# Varying a nanobody against a thiamine-binding protein domain

The surface covered by our nanobody spanned two helices, a strand and nearby loops on a thiamine-binding protein domain-containing protein from the TACK group. Every structure and binding effect here was inferred by computation, and none was measured.

The target sequence: MAKMVVSLSVTPLGTGSTHLSSYVRAATEVLRELGVKYRTAAGFTDIELDDYATLAEILKRIEARLEAMGVKRLDYIIKIDRRMDQELTIEGKIAKVER

The starting nanobody: EVQLVESGGGVVQPGGSLRLSCAASGSTSSIVVMYWYRQAAGIERELIATINKDDYETYVDSVKGRFTISRDNSENTMYLQMNSLRAEDTGLYYCAAILSIYDDENPYWGQGTLVTVSS

The predicted pose of the binder on its target:
Amino acid sequence: MAKMVVSLSVTPLGTGSTHLSSYVRAATEVLRELGVKYRTAAGFTDIELDDYATLAEILKRIEARLEAMGVKRLDYIIKIDRRMDQELTIEGKIAKVER
Amino acid sequence: EVQLVESGGGVVQPGGSLRLSCAASGSTSSIVVMYWYRQAAGIERELIATINKDDYETYVDSVKGRFTISRDNSENTMYLQMNSLRAEDTGLYYCAAILSIYDDENPYWGQGTLVTVSS
């Protein structure tokens, strides 16, 4: 099994800016509840995942939370970094850049 | 099926420490995430810390730096080390576990252990 790193950005549209931190907190709560390893940076959250089914569950739960908070439109940006020949980790990607 | 039993609650002074335990039995190899929740009187349960099967830990901001979750797989026991306790940490502490993230399932819950931080 080879882990991949997914970079996720979720932007609620049409809600105004006064509640942005509460939407980010709700998305972070989903990741915490699913027990996935993640690291939030400016604009994106990096997530270590074993499979695409877990990614689908993350998106499903984030959408449900944001819809319950009154969000009616979401914009997702998803980057998937997967190597078939080796495991990727958030720390490993950071270490390569910082060397 | 999993059973969870908390212990280690008690009365402490502000600034004090406690270590809670959650002993798991049954299908413990199937557990994918374990949790600590707390519930103060009149308030809904609050998730405060998680640990997954790879020992990755998460914390809510109110306890980060003060509480540490850990696990001993040889004893099927999860711990919560609580340091620098404050009056607002008073409440009933529950451990919980899930066996699958893919099914829409309720967690297994322990009975709770009471922590009182006396002012």

Numbering ran sequentially along each chain, without an antibody scheme. Each candidate was made from the best design so far and compared with it.

## p.Asp104Leu

We began in CDR3, replacing aspartate with leucine. The model could not place the starting nanobody reliably, so Asp104 had no known partners.

This candidate was predicted to bind far more tightly and became the best design so far. Leu104 lay against the target's Glu33, Leu34 and Arg61. A hydrophobic side chain probably suited Leu34 and the aliphatic stems of its charged neighbours, whereas aspartate may have repelled Glu33.

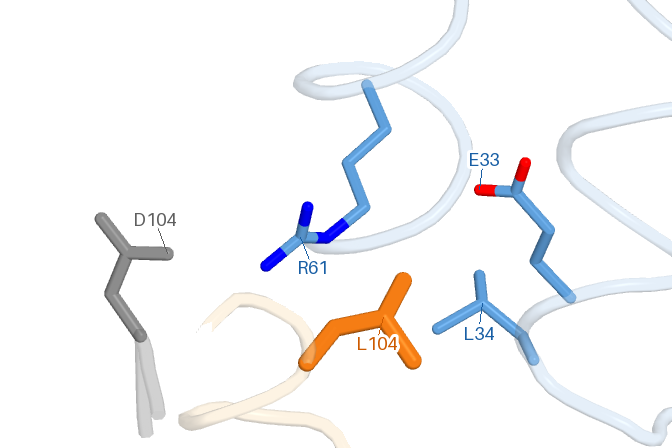
Position 104 in p.Asp104Leu, with the old binder laid onto the new pose, the old side chain gray, the new one orange, and target Glu33, Leu34 and Arg61 blue. In every panel, a dashed line is a polar contact in that particular model; a bond that most other predictions lack is treated as absent in the text.

## p.Tyr35Thr

In CDR1, Tyr35 rested on the target's Glu33 and hydrogen-bonded to its backbone. With threonine there, predicted affinity was far lower. No dependable pose emerged, perhaps because threonine's hydroxyl could not reach as far as tyrosine's.

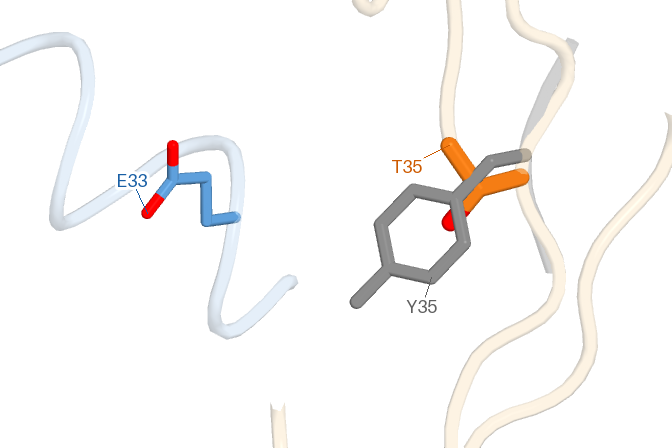
The p.Tyr35Thr mutation beside target Glu33.

## p.Leu99Lys/p.Asp103Arg/p.Leu104Pro

Three CDR3 residues changed together. Leu99 and Asp103 had no lasting partners, while Leu104 touched the target's Glu33, Leu34 and Arg61.

By the model, this candidate was much less likely to bind, and its placement was uncertain. The added positive charge, the proline or both could have been responsible.

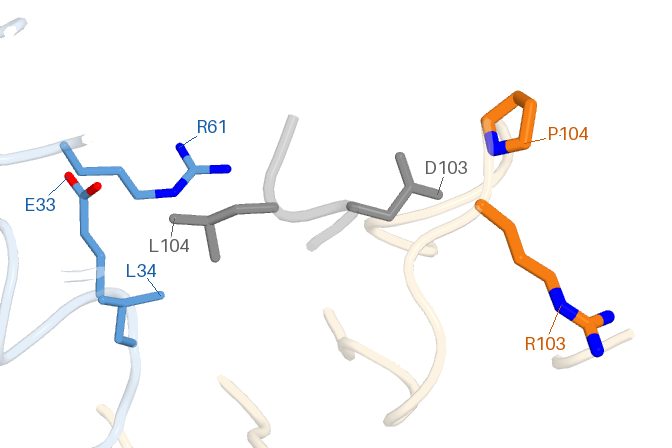
Mutations p.Asp103Arg/p.Leu104Pro laid onto the earlier pose, with target Glu33, Leu34 and Arg61.

## p.Leu99Thr/p.Tyr102Phe/p.Leu104Pro

Here the same proline came with threonine at the noncontacting position 99 and phenylalanine for Tyr102, which leaned on the target's Glu57.

The combination was predicted to bind more weakly. Thr99 made no stable contact, Phe102 met the target's Ala53 and Glu57, and Pro104 kept Leu34 and Arg61 but lost Glu33. That loss may have contributed.

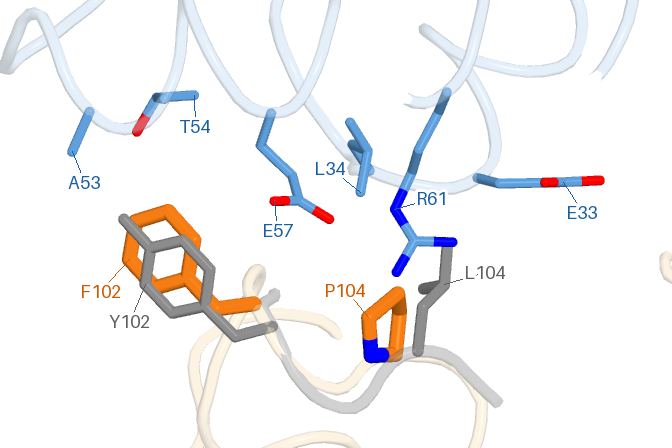
Mutations p.Tyr102Phe/p.Leu104Pro among target Glu33, Leu34, Ala53, Thr54, Glu57 and Arg61.

## p.Ile101Pro/p.Tyr102Phe/p.Leu104Pro

Next, the mutations at 102 and 104 were joined by proline in place of Ile101, which touched the target's Leu34, Thr54 and Glu57.

Predicted affinity fell sharply, and the model settled on no clear arrangement. Two prolines might have bent CDR3 away from the helices.

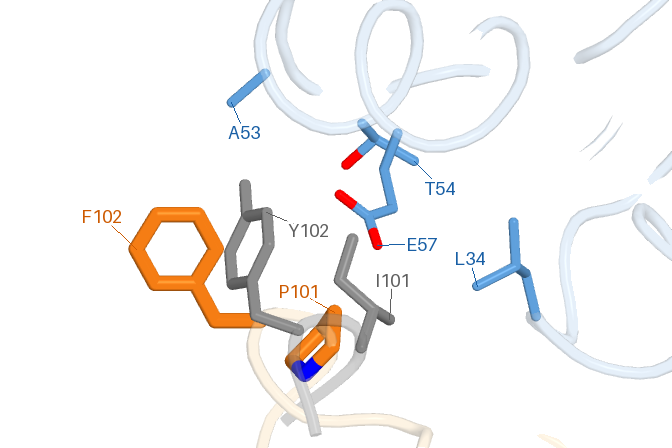
Mutations p.Ile101Pro/p.Tyr102Phe laid onto the earlier pose, with target Leu34, Ala53, Thr54 and Glu57.

## p.Tyr35Leu/p.Ile101Leu/p.Tyr102Ala

This candidate replaced the tyrosines facing the target's Glu33 and Glu57, and shifted the branch point of residue 101 beside the target's Thr54.

It was predicted to bind far more weakly and lacked a trustworthy pose. Removing two rings and a hydrogen bond was a plausible cause, although no single mutation could be blamed.

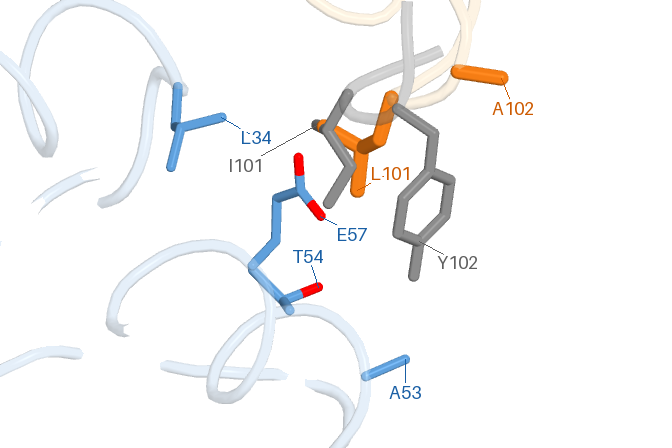
Mutations p.Ile101Leu/p.Tyr102Ala laid onto the earlier pose, with target Leu34, Ala53, Thr54 and Glu57.

## p.Thr50Ile

Over in CDR2, Thr50 sat against the target's Arg32. Isoleucine made binding much less likely by the model, which could no longer position the nanobody with confidence. A larger side chain with no hydroxyl may have fitted poorly beside the arginine.

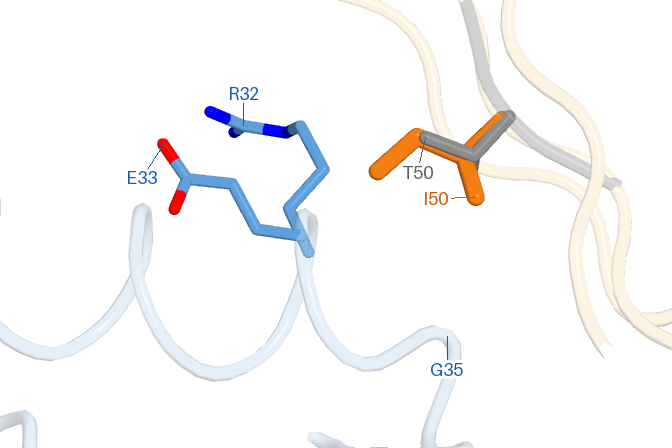
The p.Thr50Ile variant laid onto the earlier pose, with target Arg32, Glu33 and Gly35.

## p.Thr58Asn/p.Leu99Thr/p.Leu104Pro

Thr58 in CDR2 also touched the target's Arg32. It became asparagine, alongside the threonine and proline already tried at 99 and 104.

Predicted affinity was essentially unchanged, and the mutations were not kept. Asn58 touched and hydrogen-bonded to the target's Arg32 and Tyr38, Thr99 had no regular partner, and Pro104 met Leu34 and Arg61. Elsewhere in the binder, Val60 reached Arg32, the Tyr102 backbone hydrogen-bonded to Arg61, and Ile101 lost Leu34. Gains and losses may have cancelled.

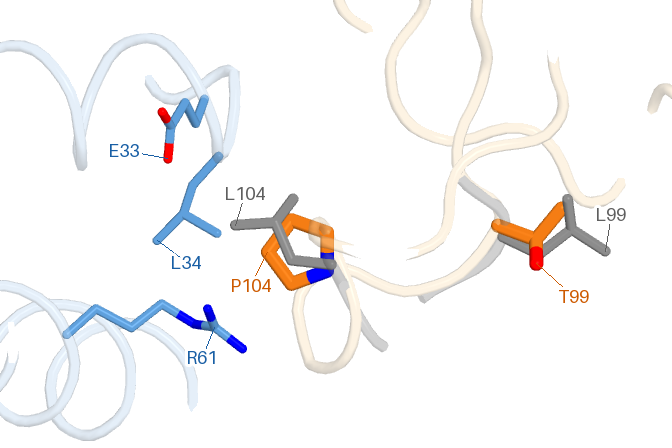
Mutations p.Leu99Thr/p.Leu104Pro with target Glu33, Leu34 and Arg61.

## p.Lys53Arg/p.Ile101Met/p.Leu104His

Lys53 in CDR2 formed a salt bridge with the target's Asp50, while Ile101 and Leu104 both touched its Leu34. Changing all three gave a far lower predicted affinity and no reliable complex. Polar histidine may have suited Leu34 poorly, but its effect was not isolated.

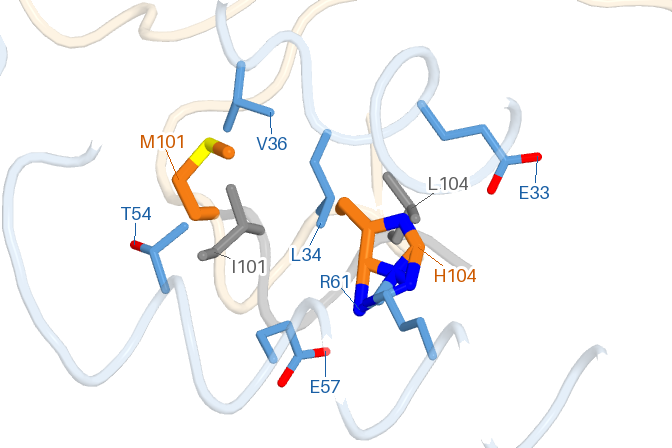
Mutations p.Ile101Met/p.Leu104His with target Glu33, Leu34, Val36, Thr54, Glu57 and Arg61.

## p.Leu104Pro

Now proline alone replaced the leucine that touched the target's Glu33, Leu34 and Arg61.

The candidate was predicted to bind much more weakly. Pro104 retained only Leu34 and Arg61, and the binder's Ile101 slipped off Leu34. Proline's shorter reach and constrained backbone were likely costs, which the accompanying mutations in p.Thr58Asn/p.Leu99Thr/p.Leu104Pro had apparently offset.

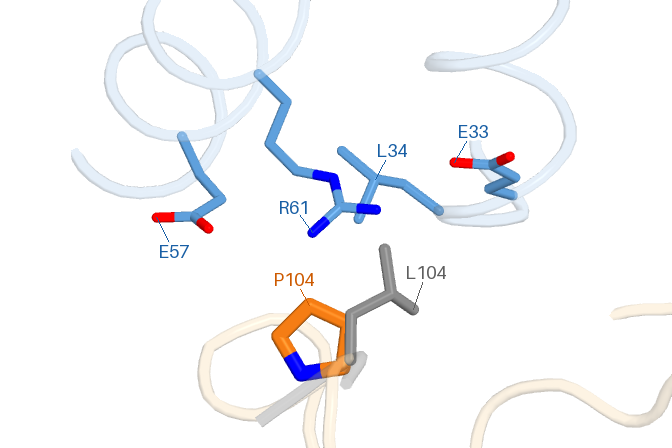
The p.Leu104Pro mutation with target Glu33, Leu34, Glu57 and Arg61.

## p.Asn52Gln

Asn52 in CDR2 lay on the target's Gly35 and hydrogen-bonded to its backbone. Glutamine lengthened the side chain by one methylene.

By the model, binding became far less likely, with no convincing pose. The backbone bond probably depended on an amide at just that distance.

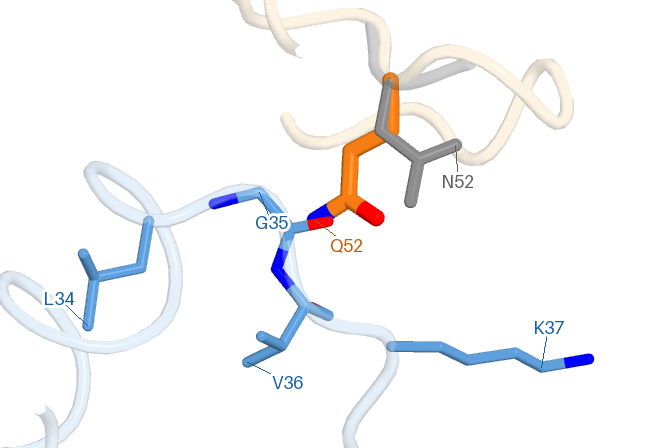
The p.Asn52Gln variant laid onto the earlier pose, with target Leu34, Gly35, Val36 and Lys37.

## p.Val33Gly

Val33 in CDR1 covered the same target glycine. Without its side chain, predicted affinity dropped steeply and the binding geometry was unresolved. The mutation may have left a gap over Gly35 or loosened CDR1.

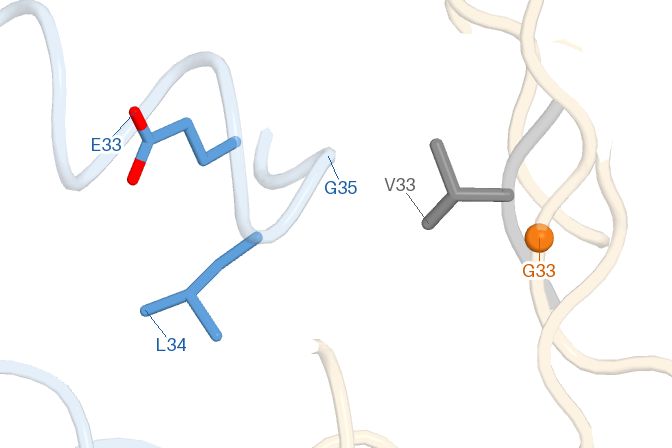
The p.Val33Gly mutation with target Glu33, Leu34 and Gly35.

## p.Pro107Lys

Pro107, late in CDR3, had no consistent contact with the target. The lysine candidate was predicted to bind more tightly and became the best design so far.

Lys107 lay along the target's Glu33 and formed a salt bridge with it. That pairing seemingly outweighed the loss of another, between the binder's Asp54 and the target's Lys3.

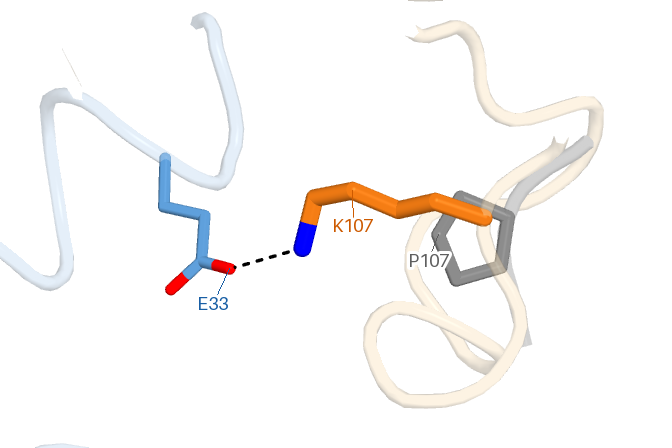
The p.Pro107Lys mutation beside target Glu33.

## p.Tyr35Ala

With Lys107 in place, alanine replaced Tyr35, whose side chain touched the target's Glu33 and bonded to its backbone.

Predicted affinity was much lower. Ala35 held no persistent contact, and the binder's Val33 and Lys107 lost their packing against Gly35 and Glu33 respectively, although Tyr102 gained the target's Ala53. Tyr35 thus appeared to support neighbouring contacts as well as its own.

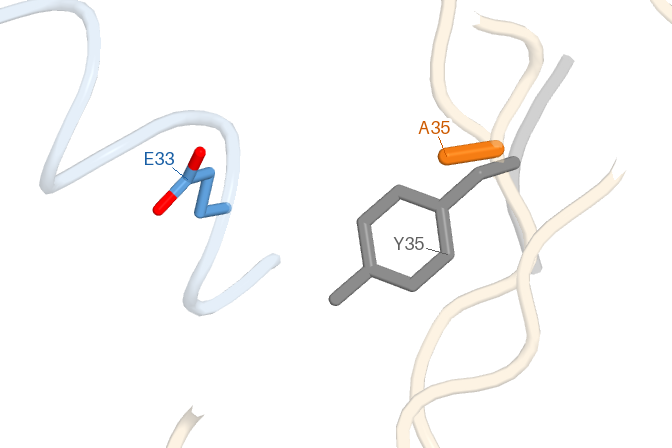
The p.Tyr35Ala mutation beside target Glu33.

## p.Asp54Glu/p.Thr58Ser/p.Leu99Thr

At this stage Asp54 and Leu99 lacked stable partners, and Thr58 rested on the target's Arg32. The triple mutant was more likely to bind, by the model, and was carried forward.

Glu54 formed a salt bridge with the target's Lys3, despite lying near the like-charged Asp50. Ser58 stayed against Arg32 and hydrogen-bonded to it and Tyr38, while Thr99 remained unengaged. The binder's Thr50 gained a hydrogen bond to the Arg32 backbone, and Ile101 lost Leu34. The added polar contacts plausibly helped, but the credit could not be divided.

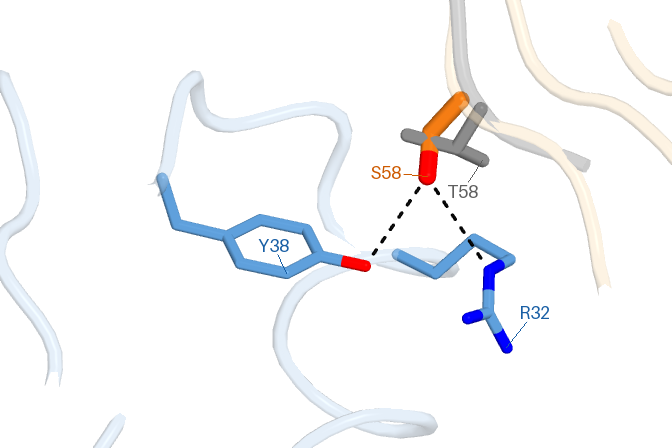
The p.Thr58Ser mutation with target Arg32 and Tyr38.

## p.Tyr102Phe

This mutation removed the hydroxyl from Tyr102, which lay against the target's Glu57. Predicted affinity stayed about level, so tyrosine remained. Phe102 kept Glu57 and added Ala53, suggesting that the hydroxyl contributed little.

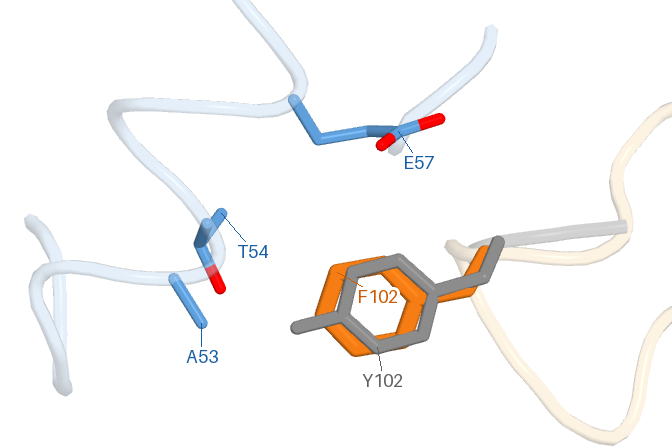
The p.Tyr102Phe mutation with target Ala53, Thr54 and Glu57.

## p.Asp54Glu/p.Thr58Ser/p.Leu99Thr/p.Asp104Leu/p.Pro107Lys

The best design overall carried these five mutations. It had a confidently modelled interface and was predicted to bind far more tightly than the start.

Its sequence: EVQLVESGGGVVQPGGSLRLSCAASGSTSSIVVMYWYRQAAGIERELIATINKEDYESYVDSVKGRFTISRDNSENTMYLQMNSLRAEDTGLYYCAAITSIYDLENKYWGQGTLVTVSS

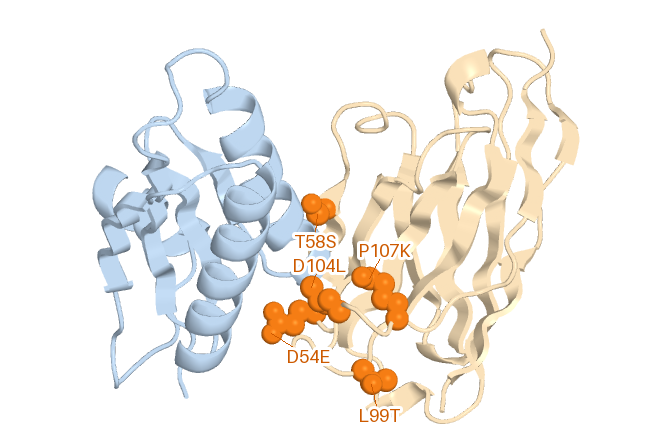
The whole final complex, with the target pale blue, the binder pale orange and side chains that differ from the start as orange spheres.

So what did this target want? The predictions favored close coverage of its Arg32 to Tyr38 stretch. Around the target's Glu33 and Leu34, that meant hydrophobic leucine at binder position 104, positive lysine at 107 and a tyrosine at 35 that reached the backbone. Over the target's Gly35, it meant valine at 33 and a short amide at 52. Beside Arg32, small polar residues at 50 and 58 supplied hydrogen bonds, flanked by framework Leu47 and Val60, while the binder's Tyr56 covered Val36 to Tyr38.

Farther out, the binder's Ile101 and either aromatic ring at 102 met the helix bearing Thr54 and Glu57, and its Glu54 and Glu105 paired with the target's Lys3 and Arg61. The predictions disfavored shrinking binder positions 33 or 35, enlarging 50 or 52, and placing aspartate or an uncompensated proline at 104.